Interviewer: What surface does this nanobody cover?

Designer: A patch of helices and neighbouring loops on a bacterial gamma-glutamylcyclotransferase. The structures are computed, and every outcome is inferred from them rather than measured.

Interviewer: The target sequence is: MEDNLAEQVTIFFYGLFMDPEALEAKGLRPSRSRQAYVERFALILGARATLRPGGEGRVYGTIMRLTHAEVDQLYSEPSVAAYRPEPVLARLTDGTAELALCFNLPVAPQGPIGNPEYAAALQAVARKIGLPDEYIAEISR

The starting nanobody, numbered sequentially along its chain, is: QLQLVESGGGLVQAGGSMRLSCAASRNTYDYVMGWHRQAPGKQRELVAKIVITVTDYADSVKGRFTISRDNTKNTVYLQMNSLKVEDTAVYYCAAKSLLSPPEYWGQGTQVTVSS

Structure prediction before any mutation:
Amino acid sequence: MEDNLAEQVTIFFYGLFMDPEALEAKGLRPSRSRQAYVERFALILGARATLRPGGEGRVYGTIMRLTHAEVDQLYSEPSVAAYRPEPVLARLTDGTAELALCFNLPVAPQGPIGNPEYAAALQAVARKIGLPDEYIAEISR
Amino acid sequence: QLQLVESGGGLVQAGGSMRLSCAASRNTYDYVMGWHRQAPGKQRELVAKIVITVTDYADSVKGRFTISRDNTKNTVYLQMNSLKVEDTAVYYCAAKSLLSPPEYWGQGTQVTVSS
């Protein structure tokens, strides 16, 4: 069987897809899932999540490898079809870095309208995959 | 476009147990999945819900009912223990995306608890 890793894209996930089980449930086969973070970004939570550059913030998540076809399949779903790829430098827990793509909304969620069920779900996923407790506590804010 | 099919209902004696299943036509990982019930002459009420790993229950069923899911089968379960006559109802599976309406509903499965 061919080594699929040579044709894969590294993705930084910070939303519900940061759990490999979410992708496996969709019939995808992510590989090399590892905890990671990006520096100088803020997680913006409205009806859904996105990243924006800013400040001294740190956003935690997971890097995974997927094929281009798998990425296309994932982001073809109506609920996430508005997301667009942007490059980021993902840092691993040992401080080393990998170039990755992350998928963000071109227009940040407007206003103070939140999605408390989404925020609670994101917190649950973050806890399940073992992100730092202090980061998890900040998600519900 | 999301279809939900309940199964596992039937007749059971008070004190008994029963497990309901809700099969979804596609993955529901990022959905709030729930069980509701409607007793004769009453309004439909939420019984249990699950999103990711977080569960919530109506007070009347806490400690007796357990909601769970198997994402590999796109199926949500309701384990009902220590059943009471007042648990008699049609049980409906419901799904709501975290990101948007609408809610999707199954056709229901009858649970009848005899004394």
């Amino acid at each position: 069987m061919e080594d699929n890793l040579a044709e894969q894209v590294t993705i930084f996930f910070y939303g519900l897809f940061m759990d490999p089980e979410a992708l496996e449930a969709k019939g995808l086969r992510p590989s090399r899932s590892r905890q990671a973070y990006v520096e100088r970004f803020a997680l913006i939570l409205g009806a859904r999540a996105t990243l924006r550059p800013g400040g001294e913030g740190r956003v935690y998540g997971t890097i995974m490898r997927l094929t281009h076809a798998e990425v296309d399949q994932l982001y073809s779903e109506p609920s996430v079809a508005a997301y667009r790829p942007e490059p980021v430098l993902a840092r691993l827990t040992d401080g080393t870095a990998e170039l990755a793509l992350c998928f963000n909304l071109p227009v940040a969620p407007q206003g103070p309208i939140g999605n408390p069920e989404y925020a609670a779900a994101l917190q649950a996923v973050a806890r399940k995959i073992g992100l730092p407790d202090e980061y998890i506590a900040e998600i519900s804010r | 476009q999301l279809q939900l099919v309940e199964s596992g209902g039937g007749l059971v004696q008070a004190g008994g147990s029963m497990r309901l299943s809700c099969a979804a036509s596609r993955n529901t990982y990022d959905y709030v999945m729930g069980w509701h019930r409607q007793a004769p002459g009453k309004q439909r009420e939420l019984v249990a819900k699950i999103v990711i790993t977080v569960t919530d229950y109506a007070d009347s069923v806490k400690g007796r009912f357990t909601i769970s899911r198997d994402n590999t089968k796109n199926t949500v379960y309701l384990q009902m223990n220590s059943l009471k006559v007042e648990d008699t109802a049609v049980y409906y599976c419901a799904a709501k995306s975290l990101l948007s309406p609408p809610e999707y509903w199954g056709q229901g499965t009858q649970v009848t608890v005899s004394s």

That is our first reference. Its CDR1 residue Asn27 touches target Ala25, while its Tyr29 hydrogen-bonds to target Asp19 and rests against Ala22. Is Asn27Gln + Tyr29Glu a better binder?

Designer: No, it is predicted to be far poorer, with no reliable placement on the target. Glutamate may be repelled by Asp19, though either swap could be responsible.

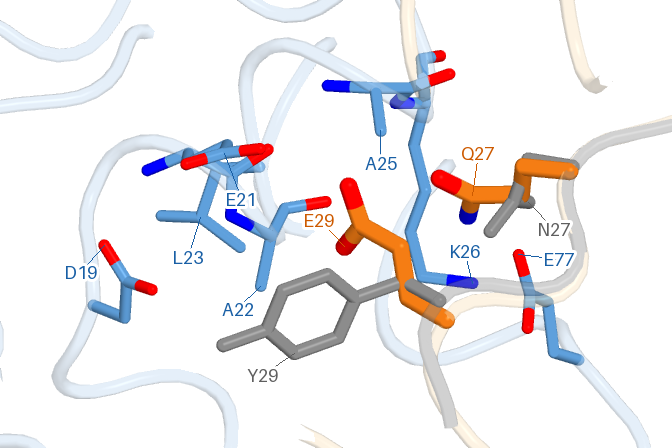
Asn27Gln + Tyr29Glu laid onto the reference pose near target Asp19, Ala22 and Ala25, with old side chains gray, new ones orange and target residues blue. Throughout, dashed lines are the polar contacts of just the one model drawn; only those that persist from model to model count as bonds in the text.

Interviewer: Binder Asp30 grazes target Leu16, and binder Lys96 grazes target Glu117. Does Asp30Leu + Lys96Asn improve the fit?

Designer: No, predicted binding is about unchanged, so the reference stays. The new leucine meets target Leu16, Phe17 and Ala22, and contacts form elsewhere, but binder Leu98 loses its backbone hydrogen bond to target Asn115. Gains and losses may cancel.

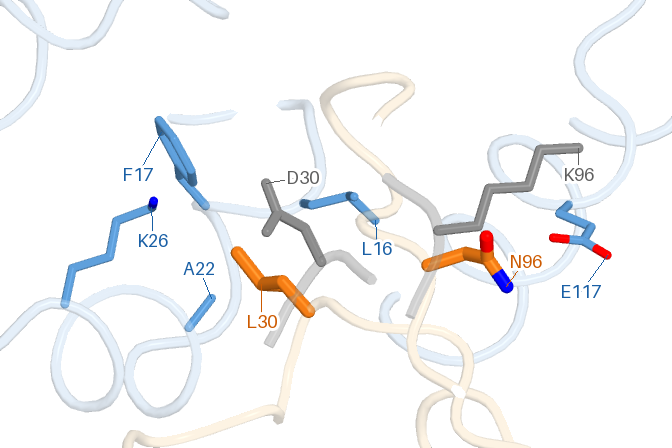
Asp30Leu + Lys96Asn beside target Leu16, Phe17, Ala22 and Glu117.

Interviewer: In CDR3, Leu99 lies against target Arg48 and Tyr118. Does binding rise after Leu99Phe?

Designer: Yes, it is predicted to rise, and this mutant becomes the reference. Phenylalanine keeps both partners and adds target Leu16 and Ser79, although binder Leu98 leaves target Ala121. The larger ring probably fills this space better.

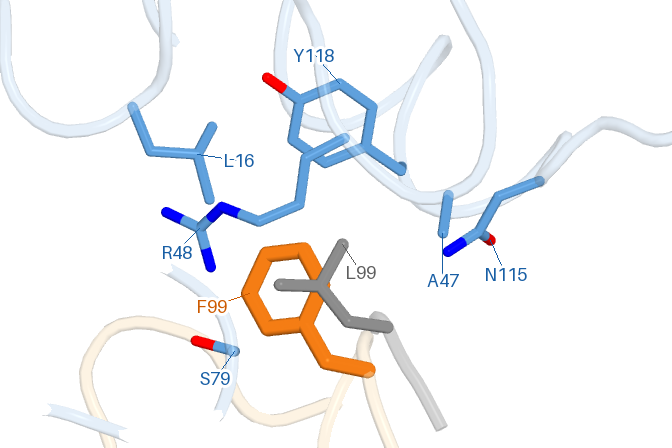
Leu99Phe among target Leu16, Arg48, Ser79 and Tyr118.

Interviewer: Thr28 in CDR1 has no lasting target contact. What happens with Thr28Ile?

Designer: Predicted binding stays put, and the swap is not kept. Isoleucine finds no partner either, which probably explains it.

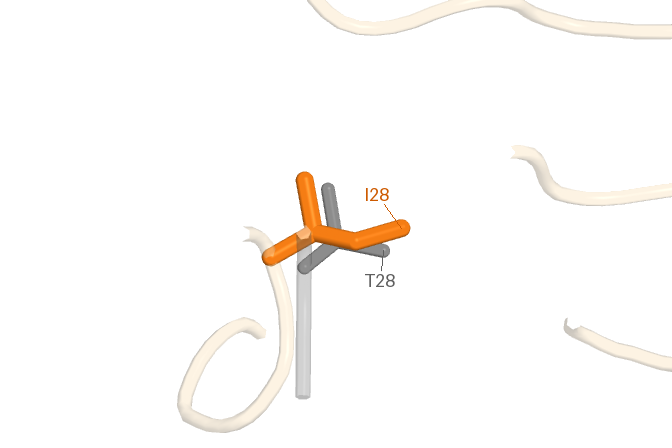
Thr28Ile, with no target residue near enough to draw.

Interviewer: Thr53 in CDR2 just brushes target Ala124. Is Thr53Val better than the reference?

Designer: No, it is predicted to be far poorer. Valine holds no consistent contact, and binder Phe99 loses target Ser79. These small changes do not explain so large a drop.

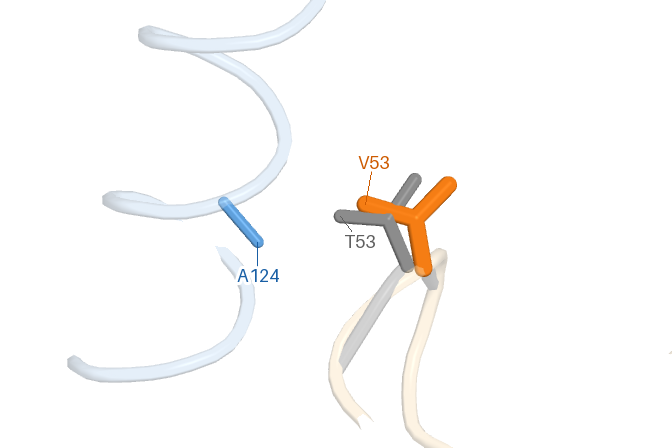
Thr53Val near target Ala124.

Interviewer: Binder Tyr29 now touches target Glu21 as well as Asp19 and Ala22. Does Tyr29Trp improve complementarity?

Designer: No, modelled binding worsens greatly. The nanobody shifts, and tryptophan lies against target Phe17, Ala22 and Lys26 without bonding to Asp19. Despite new contacts elsewhere, binder Ile52 leaves target Ala121 and Ala124. The bulkier ring probably cannot sit where tyrosine does.

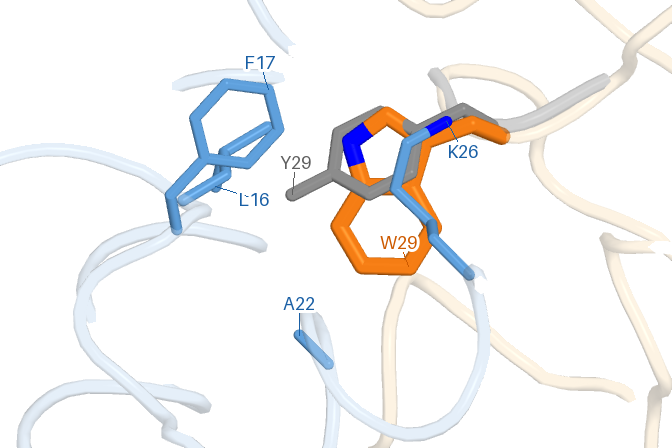
Tyr29Trp near target Phe17, Ala22 and Lys26, with the old binder laid onto the new pose.

Interviewer: Val54 in CDR2 only skims target Ala124. Does binding rise after Val54Ile?

Designer: Yes, computed binding rises, making this the reference. Isoleucine settles against target Ala120 and Ala124. Its extra carbon plausibly bridges the gap to these small, nonpolar helix residues.

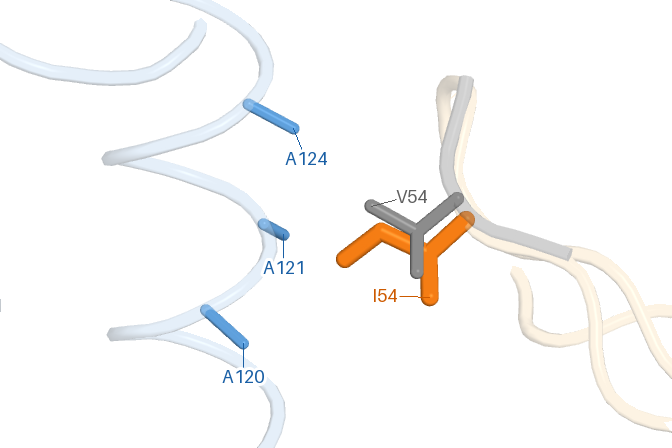
Val54Ile beside target Ala120, Ala121 and Ala124.

Interviewer: What happens with Tyr29Gly, at the binder position touching target Asp19, Glu21 and Ala22?

Designer: Predicted binding goes down sharply, and no dependable pose emerges. Glycine removes both ring and hydroxyl, and may also loosen the loop.

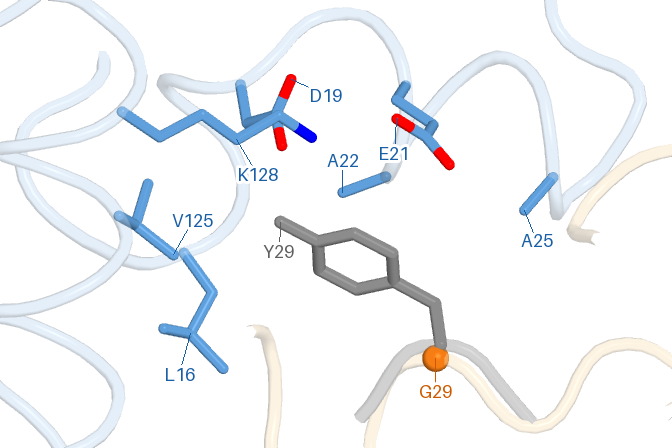
Tyr29Gly laid onto the reference pose near target Asp19, Glu21 and Ala22.

Interviewer: Binder Ile52 sits against target Ala121, Ala124 and Val125. Binder Leu98 touches target Glu117 and bonds through its backbone to Asn115. Is Ile52Tyr + Leu98Asn a better binder?

Designer: No, it is expected to be far poorer, and its placement is uncertain. Tyrosine may crowd the helix while asparagine gives up nonpolar surface, but this mutant cannot separate the two.

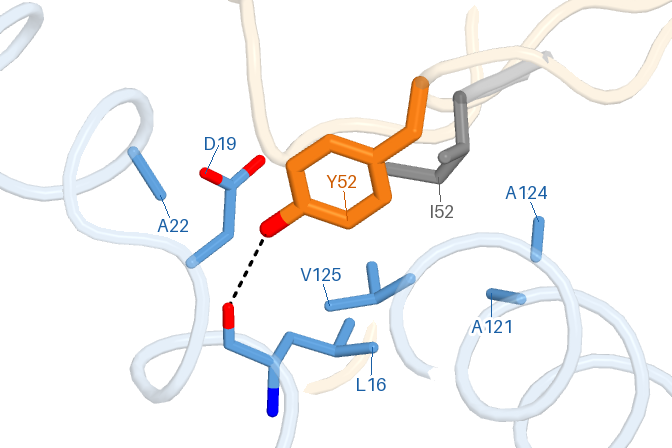
Ile52Tyr near target Ala121, Ala124 and Val125.

Interviewer: Does Tyr29Leu improve on the tyrosine's fit against target Asp19, Glu21 and Ala22?

Designer: No, predicted binding worsens greatly, with no convincing pose. Leucine has neither a flat ring nor a hydroxyl, suggesting that hydrophobicity alone is insufficient here.

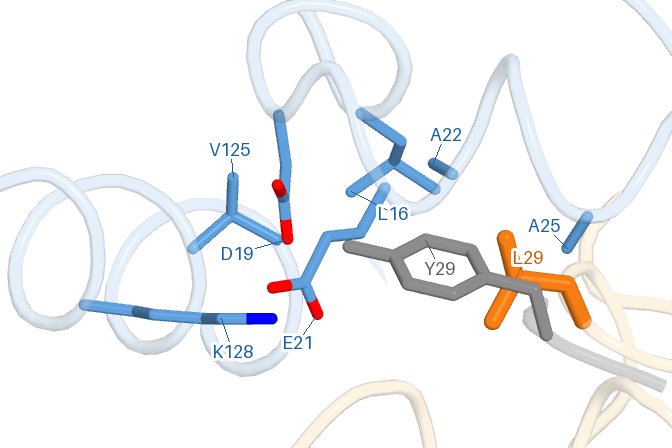
Tyr29Leu beside target Asp19, Glu21 and Ala22.

Interviewer: Binder Asp30 still grazes target Leu16, and binder Ile52 covers target Ala121, Ala124 and Val125. Does binding rise after Asp30Gln + Ile52Val?

Designer: No, it is predicted to fall. Both positions keep their partners, though binder Tyr29 loses target Glu21. The shorter valine may fit less snugly, but neither swap is isolated.

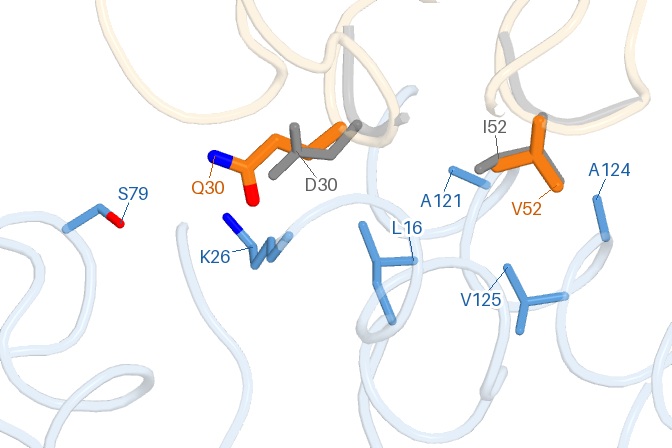
Asp30Gln + Ile52Val near target Leu16, Ala121, Ala124 and Val125.

Interviewer: Binder Tyr29 bonds to target Asp19, and binder Phe99 touches target Leu16, Arg48, Ser79 and Tyr118. What happens with Tyr29Pro + Phe99Trp?

Designer: Computed binding goes down steeply, leaving no trustworthy pose. Losing the tyrosine could account for that alone, so we learn little about the tryptophan.

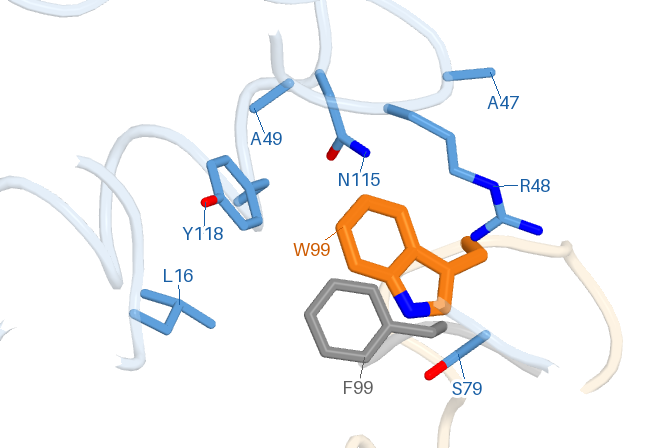
Phe99Trp among target Leu16, Arg48, Ser79 and Tyr118.

Interviewer: Binder Asp30 hardly reaches target Leu16, and binder Lys96 now lacks a stable partner. Is Asp30Glu + Lys96Arg better than the reference?

Designer: Yes, it is predicted to bind better and becomes the reference. Binder Glu30 touches target Leu16 and forms a salt bridge with Arg48, while binder Arg96 forms one with target Glu117. Longer reach probably allows these pairings. They seem to outweigh Glu30 approaching the target's negative Glu77 and binder Phe99 losing Leu16.

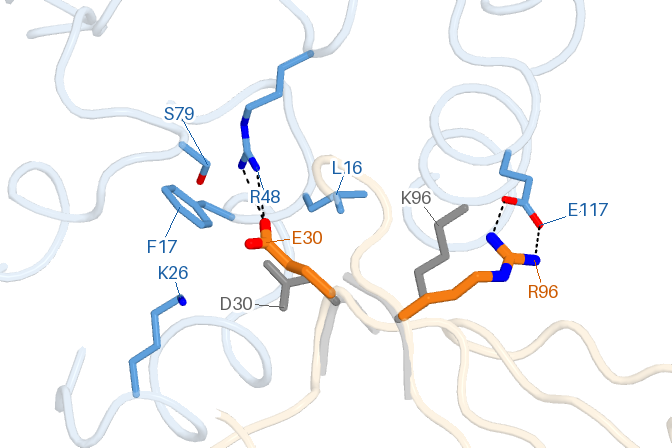
Asp30Glu + Lys96Arg beside target Leu16, Arg48 and Glu117.

Interviewer: Does Ile52Tyr alone improve on the isoleucine's fit against target Ala121, Ala124 and Val125?

Designer: No, modelled binding worsens greatly. Tyrosine hydrogen-bonds to target Asp19 but loses Ala121. Binder Lys49 gains a salt bridge to target Glu117, yet binder Glu30 and Asn71 lose their links to target Arg48 and Glu21, respectively. The ring seems too bulky to fit without disturbing other contacts.

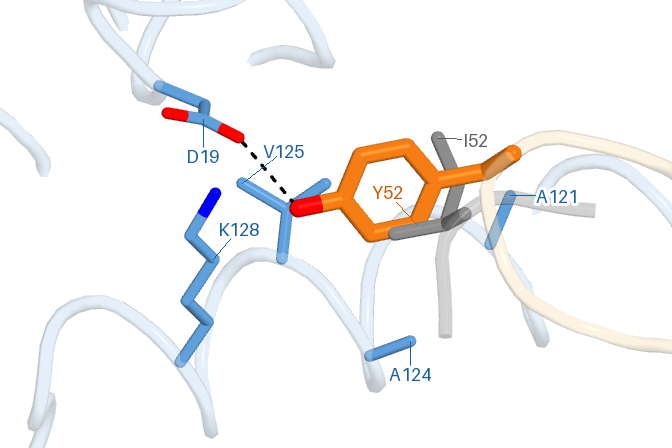
Ile52Tyr near target Asp19, Ala121, Ala124 and Val125.

Interviewer: Binder Asn27 touches target Ala25, and binder Leu98 meets target Asn115 and Glu117. Does binding rise after Asn27Tyr + Leu98His?

Designer: No, predicted binding falls sharply, and the nanobody cannot be placed reliably. Either ring might fit poorly, but there are no dependable contacts to show which.

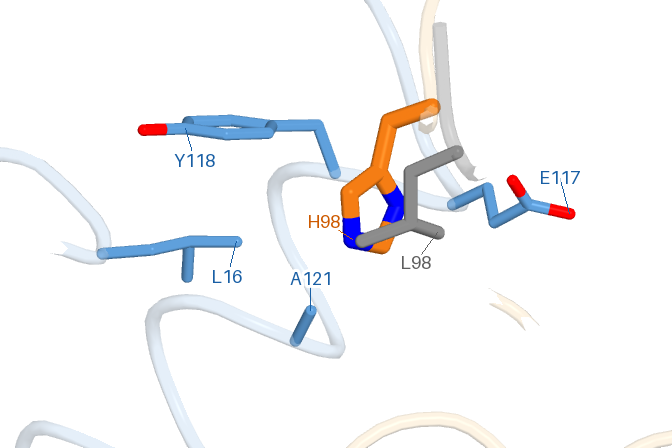
Leu98His near target Glu117, Tyr118 and Ala121.

Interviewer: Binder Arg96 pairs with target Glu117. What happens with Arg96Asn?

Designer: Predicted binding goes down, so arginine stays. The short, neutral asparagine holds no partner. Binder Phe99 regains target Leu16 and binder Glu30 no longer sits close to target Glu77, but apparently neither makes up for the salt bridge.

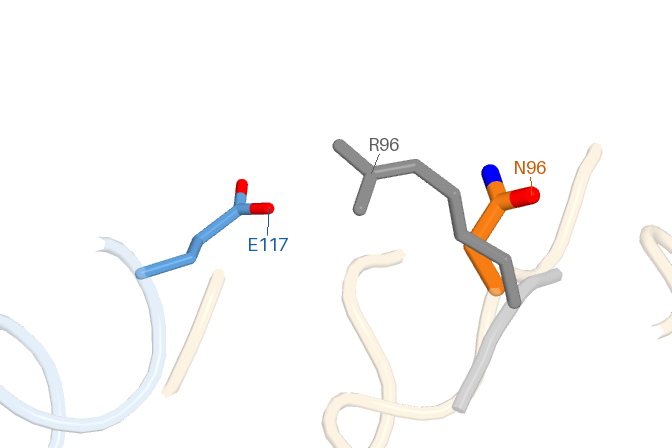
Arg96Asn near target Glu117.

Interviewer: Which design is best overall?

Designer: The one carrying Asp30Glu + Val54Ile + Lys96Arg + Leu99Phe. It has a confidently modelled interface and is predicted to bind far better than the start.

Its sequence is: QLQLVESGGGLVQAGGSMRLSCAASRNTYEYVMGWHRQAPGKQRELVAKIVITITDYADSVKGRFTISRDNTKNTVYLQMNSLKVEDTAVYYCAARSLFSPPEYWGQGTQVTVSS

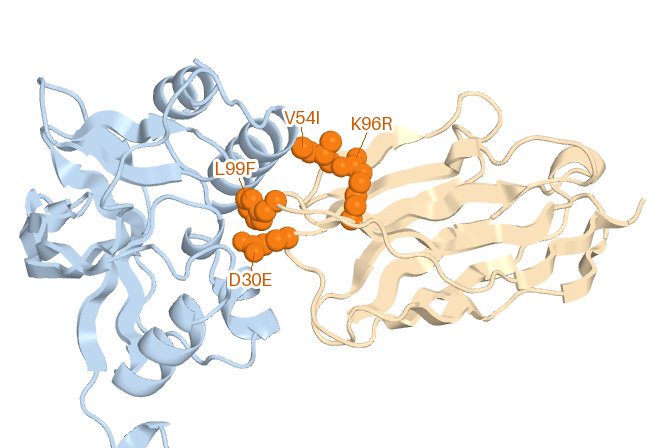
The whole final complex, with the target pale blue, the binder pale orange and side chains that differ from the start as orange spheres.

Interviewer: What does this target want from a binder?

Designer: The predictions favor tyrosine at binder position 29, offering target Asp19 a hydrogen bond and its neighbours a ring. They favor isoleucines at 52 and 54 against the target's alanine-rich helix, and phenylalanine at 99, which ends up against target Ala47, Arg48 and Tyr118.

They also favor long, charged side chains: arginine at 96 for target Glu117, and possibly glutamate at 30 for target Arg48, though its contribution is not isolated. Binder Asn27, Leu98 and framework Asn71 supply further contacts whose individual worth remains unclear.

They argue against replacing binder Tyr29, putting a bulky ring at 52, or exchanging Thr53 for valine, however slight that threonine's contact looks.